# Design review: changes to a helical minibinder against Cmr5

The target is the CRISPR type III-B/RAMP module-associated protein Cmr5 from Desulfovibrionaceae.

Target sequence: MLRSQQYSDLVFKEVERLLGRADFSHKRYKSLCRRAGGIFRTVGLIQFMAFIEAKADDDNNDHYKALGEQLRRELHELSLVEDFERDAFLRIVRTSQLPEYMHISRSVLELLQWHKRISEVMIVGEADDHDEGE

Starting binder, 91 residues: NELKFYLRQGKSFLENKKANGEEFTKDQLEQFAEYFEDVIEEEADDDDDDFDDLEEDVELFMNYLAENYGFKELFKEWFDKFKKKLKKKKK

The structures and the changes in binding described here were all computed; none was measured.

## Q9→A, S12→F, F13→W and N20→Q

With Q9→A, S12→F, F13→W and N20→Q in place, predicted binding rose. All four sit on the binder's helix 1. A9 gave up Q9's hydrogen bonds to target S105 and the L45 backbone, keeping only M102. F12 lost S12's hydrogen bonds to Q47 and Y101 but packed on V43 and G44. W13 held F13's packing on Q97, L98 and Y101 and added a hydrogen bond to the S96 backbone. Q20 exchanged packing on R94 for a hydrogen bond to its backbone. The gain may reflect more aromatic surface on a largely nonpolar patch, but the four changes cannot be separated. All were kept.

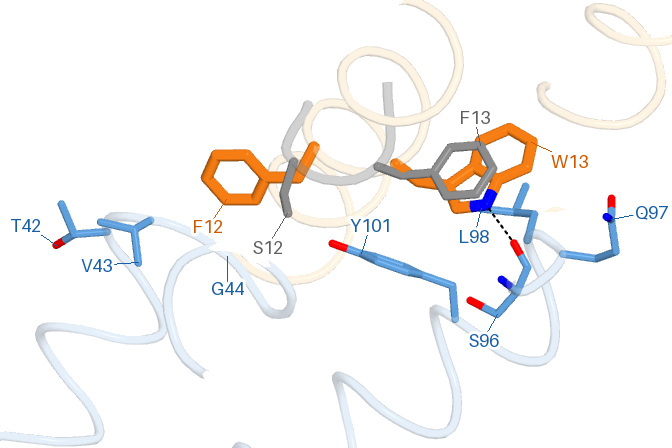
Close-up of S12→F and F13→W, with old side chains gray, new ones orange, and target residues including V43, S96, L98 and Y101 blue. These views use one predicted model apiece and draw its polar contacts as dashes; the discussion ignores those that don't recur across predictions.

## A9→L, F12→Q, W13→Y and F32→M

A9→L, F12→Q, W13→Y and F32→M together were predicted to weaken affinity for the target severely. The first three lie on helix 1 and F32 on helix 2, where it packed on target L98. The model no longer placed this mutant reliably, so its new contacts cannot be read. Putting polar glutamine where F12 had met V43 may have hurt, though any of the four could be responsible. The baseline stayed as it was.

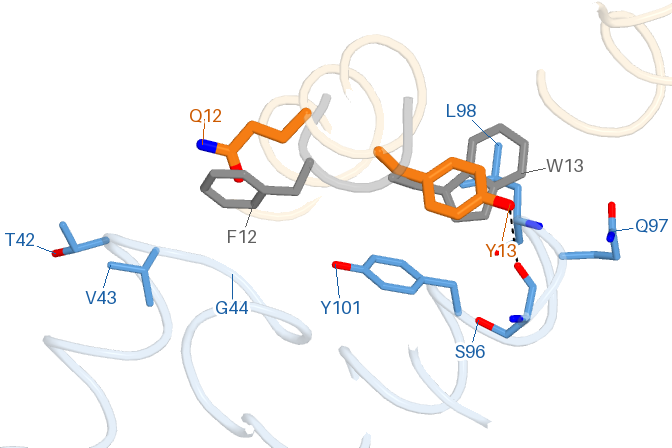
Close-up of F12→Q and W13→Y near target residues V43, G44, S96, L98 and Y101.

## E2→L

Binding after E2→L was predicted to be stronger. Residue 2 is near the start of helix 1. E2 had paired with target R106 in the starting design but had no steady contact in the baseline. L2 packed on R106, probably through the nonpolar part of the arginine side chain. The change was carried forward.

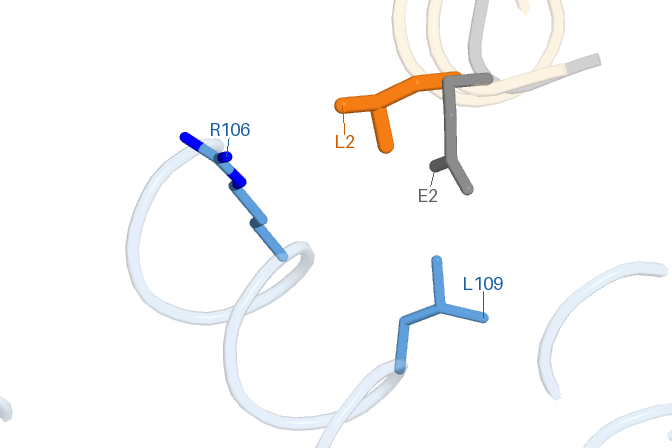
Close-up of E2→L beside target residues R106 and L109.

## Q20→D

With Q20→D, predicted binding came out weaker than for the baseline. Late in helix 1, Q20 had made a hydrogen bond to the backbone of target R94. D20 formed a salt bridge with R94 instead, while binder residues Y6 and Y35 lost their packing on M102 and P99. The new charge pair apparently did not make up for those losses. Q20 was retained.

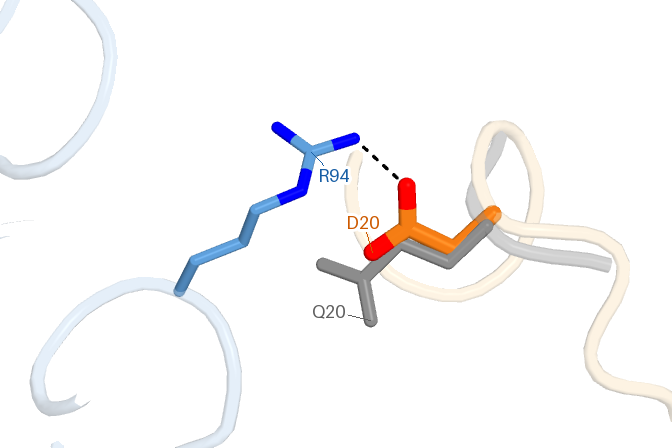
Close-up of Q20→D beside target residue R94.

## W13→F

With W13→F in place, the binder was predicted to underperform the baseline. F13 still packed on target Q97, L98 and Y101, but the hydrogen bond to the S96 backbone was gone. Phenylalanine's side chain cannot form one, which probably explains the drop, since this was the only change. W13 stayed.

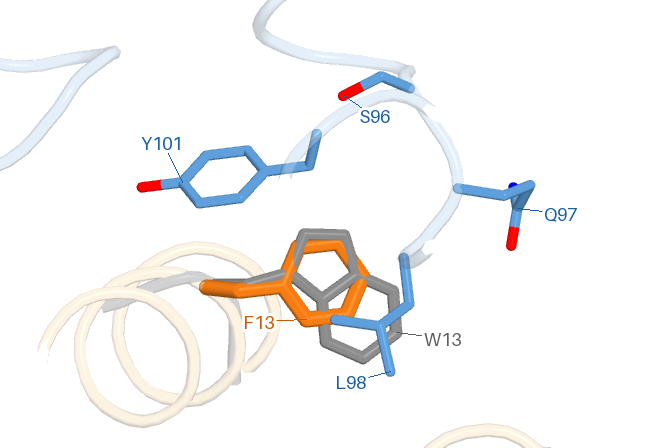
Close-up of W13→F among target residues S96, Q97, L98 and Y101.

## F36→M

Computed scoring of F36→M against the target placed it above the baseline. Residue 36 is on helix 2, and both side chains packed on target M102. Both are nonpolar and suit that neighbor, but the contacts do not show why methionine was favored. M36 joined the baseline.

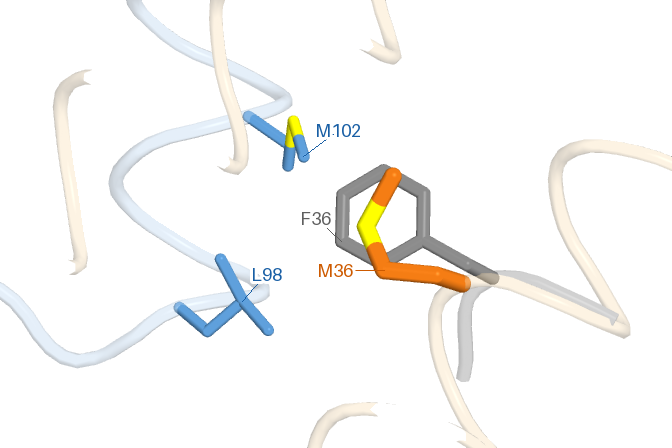
Close-up of F36→M near target residues L98 and M102.

## L2→F, Y6→E, F12→M and M36→K

With L2→F, Y6→E, F12→M and M36→K in place, predicted binding fell sharply. In the baseline, L2 and Y6 packed on target R106, F12 on V43 and G44, and M36 on M102. The mutant had no dependable modelled position. A charged lysine is a poor match for M102, which may have contributed, but the changes were not tested apart. None was kept.

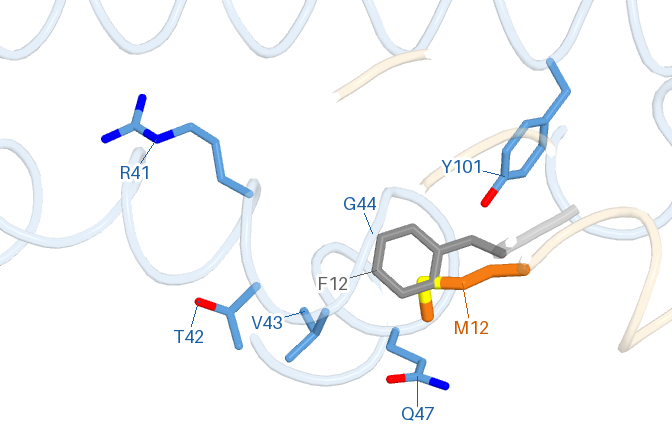
Close-up of F12→M near target residues T42, V43, G44 and Y101.

## A9→Q

A9→Q was predicted to leave affinity for the target about as it was. This restored the starting residue in the middle of helix 1. Q9 packed on target M102 and S105, where A9 had reached only M102, and F12 gained packing on T42. The original glutamine's hydrogen bonds did not return, which may be why the extra reach brought no clear benefit. A9 remained in the baseline.

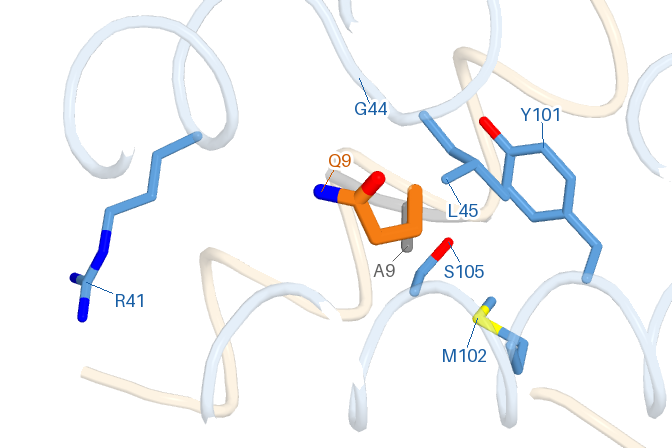
Close-up of A9→Q near target residues G44, L45, M102 and S105.

## A9→G, F12→Y and N16→D

Binding after A9→G, F12→Y and N16→D was predicted to be far weaker. G9 kept only a marginal touch on target Y101 and M102. Y12 held V43 and G44, added T42, and formed hydrogen bonds to the backbones of R41 and T42. D16 still packed on I46 but traded N16's hydrogen bond to Q47 for one to Y101. Binder Y6 also gained a hydrogen bond to R106. These contacts do not explain so large a loss. The mutant was dropped.

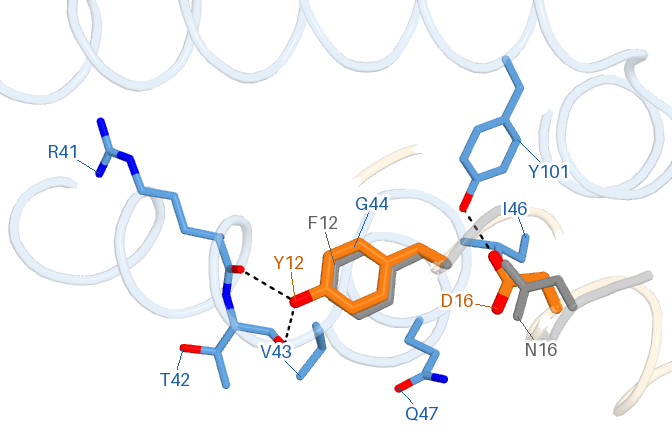
Close-up of F12→Y and N16→D near target residues R41, T42, V43, I46, Q47 and Y101.

## L2→D, F5→R, Y6→W and R8→S

With L2→D, F5→R, Y6→W and R8→S, predicted binding came out far weaker than for the baseline. All four are on helix 1. F5 had packed on target F40, S105, R106 and L109, and R8 had made a hydrogen bond to the R41 backbone. No trustworthy placement emerged for the mutant. R5 would bring positive charge toward R106, a likely source of repulsion, though the other changes may matter as much. The baseline was unchanged.

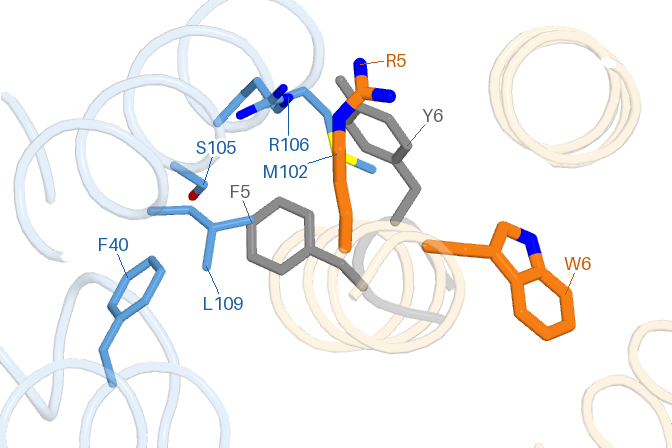
Close-up of F5→R and Y6→W, laid onto the earlier design's pose, near target residues F40, M102, R106 and L109.

## G10→M

With G10→M in place, the binder was predicted to underperform the baseline. G10, on helix 1, had made only slight contact with target M102. M10 packed on it, and Y6 gained a hydrogen bond to R106, but M36 lost its own packing on M102. The larger side chain may simply have displaced a contact already in place. G10 was kept.

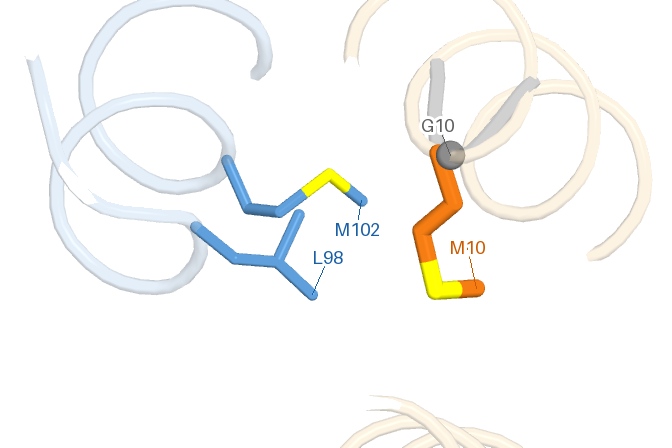
Close-up of G10→M near target residues L98 and M102.

## F5→M, A9→Y and G10→F

Computed scoring of F5→M, A9→Y and G10→F against the target placed the mutant far below the baseline. F5 had covered F40, S105, R106 and L109 on the target, while A9 and G10 were small residues near M102. The model gave no reliable position for the new side chains. Two large rings in place of small residues may have crowded the interface, although the loss of F5 could also have counted. None of the changes was adopted.

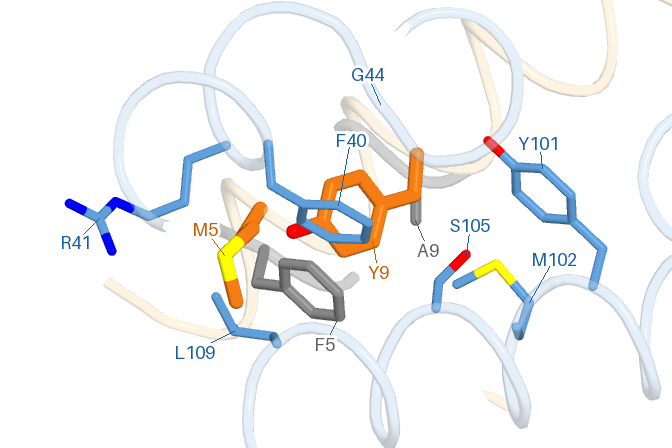
Close-up of F5→M and A9→Y near target residues F40, G44, M102, S105 and L109.

## Y35→E, A66→I and F79→Y

With Y35→E, A66→I and F79→Y in place, predicted binding rose. On helix 2, Y35 had packed on target L98, P99 and M102; E35 kept only P99. Nearby, M36 gained L98 and V39 gained P99 and M102, while A9 lost M102. Residues 66 and 79, on helices 3 and 4, had no steady target contact before or after. Nonpolar neighbors may have filled the space Y35 left, but the three changes came together and cannot be ranked. All became part of the baseline.

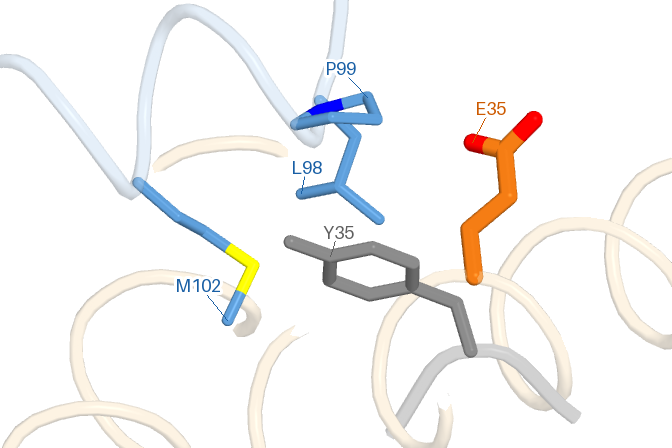
Close-up of Y35→E near target residues L98, P99 and M102.

## A19→K

A19→K was predicted to leave affinity for the target about as it was. A19, on helix 1, had no steady target contact, and K19 only grazed Q47. So slight a contact would be expected to matter little. A19 stayed.

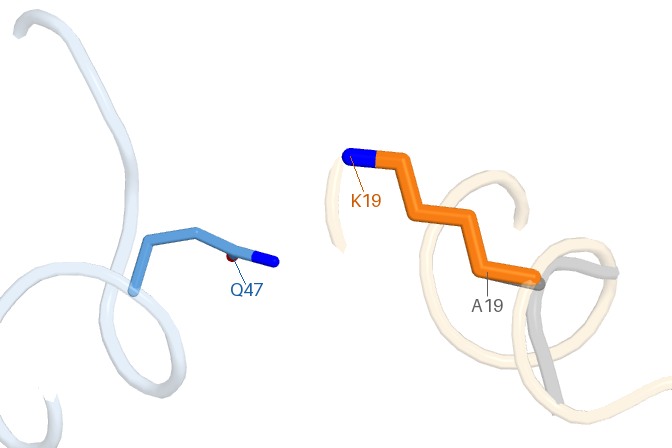
Close-up of A19→K near target residue Q47.

## R8→Q, Q20→R, F32→W and E43→T

Binding after R8→Q, Q20→R, F32→W and E43→T was predicted to be far weaker. Q8 lost R8's hydrogen bond to the target's R41 backbone, and T43 lost E43's salt bridge with R3 and packing on H103. W32 still packed on L98. R20 sat close to target R94, where like charges probably repelled. Binder N16 and K17 also lost hydrogen bonds, to Q47 and the S96 backbone. No single change can be blamed, and all were rejected.

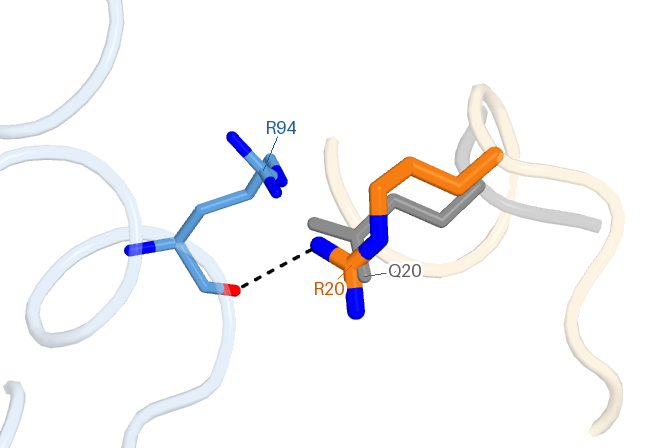
Close-up of Q20→R beside target residue R94.

## V39→I

With V39→I, predicted binding came out about equal to the baseline. On helix 2, I39 kept V39's packing on target M102 and exchanged P99 for L98. A9 regained M102, while E43 lost its salt bridge with R3. The two side chains are similarly nonpolar, which fits the small effect. V39 was retained.

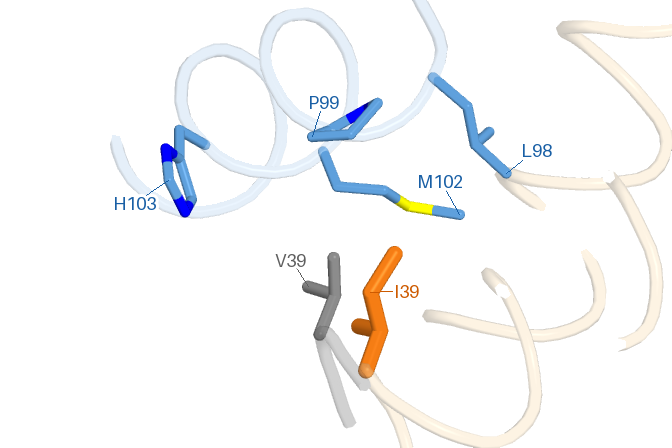
Close-up of V39→I near target residues L98, P99, M102 and H103.

## K17→E

With K17→E in place, the binder was predicted to underperform the baseline by a wide margin. On helix 1, K17 had made hydrogen bonds to the backbones of target R94 and S96; E17 only brushed both residues. N16 also lost its hydrogen bond to Q47, and Q20 its packing on R94. Reversing the charge appears to have cost the lysine's backbone contacts, and nearness to R94 did not compensate. K17 stayed.

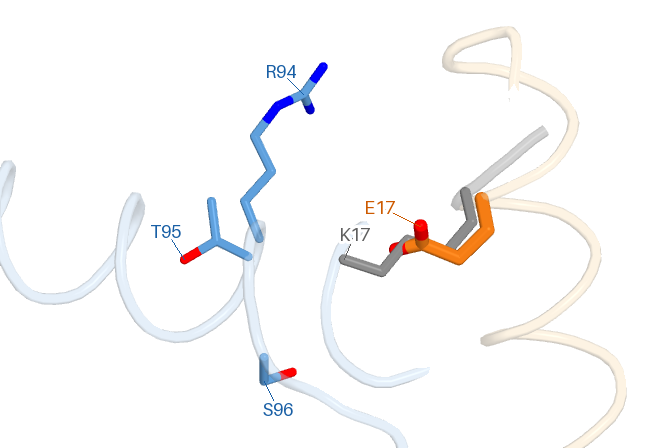
Close-up of K17→E near target residues R94, T95 and S96.

## F12→L, W13→Y, Q20→R and F32→Q

Computed scoring of F12→L, W13→Y, Q20→R and F32→Q against the target placed the mutant far below the baseline. These positions had covered V43 and G44, the stretch from S96 to Y101, R94, and L98 respectively. The modelled placement was too uncertain to interpret. Polar glutamine in place of F32 may suit L98 poorly, but the share of each change is unknown. The baseline stood.

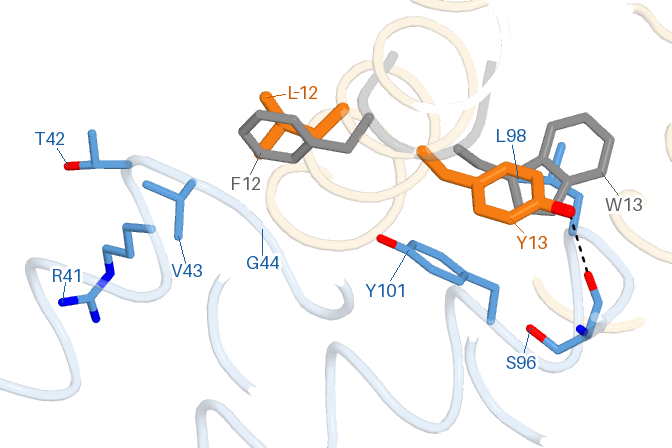
Close-up of F12→L and W13→Y near target residues V43, G44, S96, L98 and Y101.

## D38→P

With D38→P in place, predicted binding stayed about level. Residue 38, on helix 2, had no steady target contact in either form. A9 regained M102, but V39 lost P99 and M102, and E43 lost its salt bridge with R3. The contacts do not explain why those losses carried so little cost. D38 was kept.

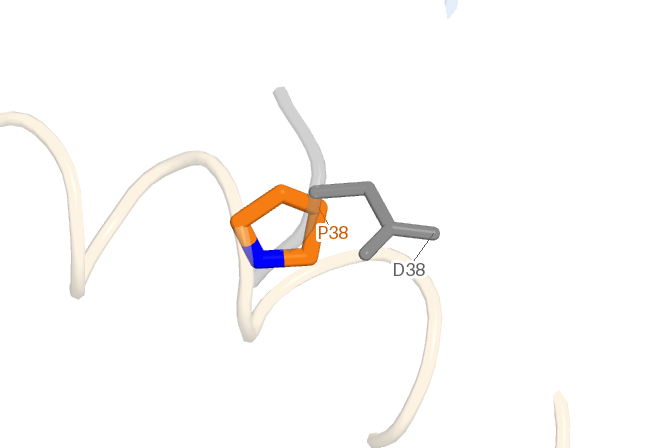
Close-up of D38→P, with no target residue near enough to be drawn.

## The final design

Final binder: NLLKFYLRAGKFWLENKKAQGEEFTKDQLEQFAEEMEDVIEEEADDDDDDFDDLEEDVELFMNYLIENYGFKELFKEWYDKFKKKLKKKKK

The best design overall was the one carrying Y35→E, A66→I and F79→Y on top of Q9→A, S12→F, F13→W, N20→Q, E2→L and F36→M. It was predicted to bind far more strongly than the start, with a confidently modelled interface.

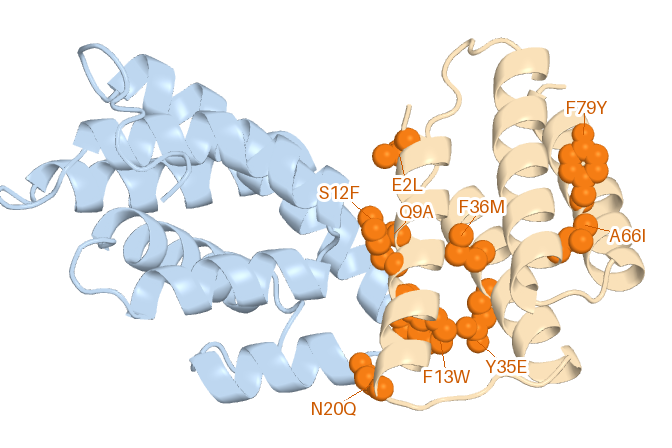
The whole final complex, with the target pale blue, the binder pale orange, and side chains that differ from the start as orange spheres.

## What this target wants from a binder

The predictions favor a helix 1 that pairs nonpolar packing with a few well-placed hydrogen bonds. The clearest lessons come from single changes: leucine at 2 against target R106, tryptophan at 13 for both packing and the S96 backbone, lysine at 17 for the R94 and S96 backbones, and glutamine at 20 for the R94 backbone. On helix 2, methionine at 36 suits M102.

Other positions carry more doubt. F5, F12 and F32 supply aromatic packing, R8 reaches the R41 backbone, and E43 pairs with R3, but replacements there were tried only in groups. Glutamate at 35 likewise arrived with two other changes.

The predictions advise against acid at 17 or 20 and methionine at 10. Arginine at 20 appeared only in failing groups, so caution is warranted there too. Alanine and glutamine were about equal at 9, as were valine and isoleucine at 39, while 19 and 38 each tolerated the one change tried. An added contact was no guarantee of stronger predicted binding: aspartate at 20 and methionine at 10 each gained one and still fell behind.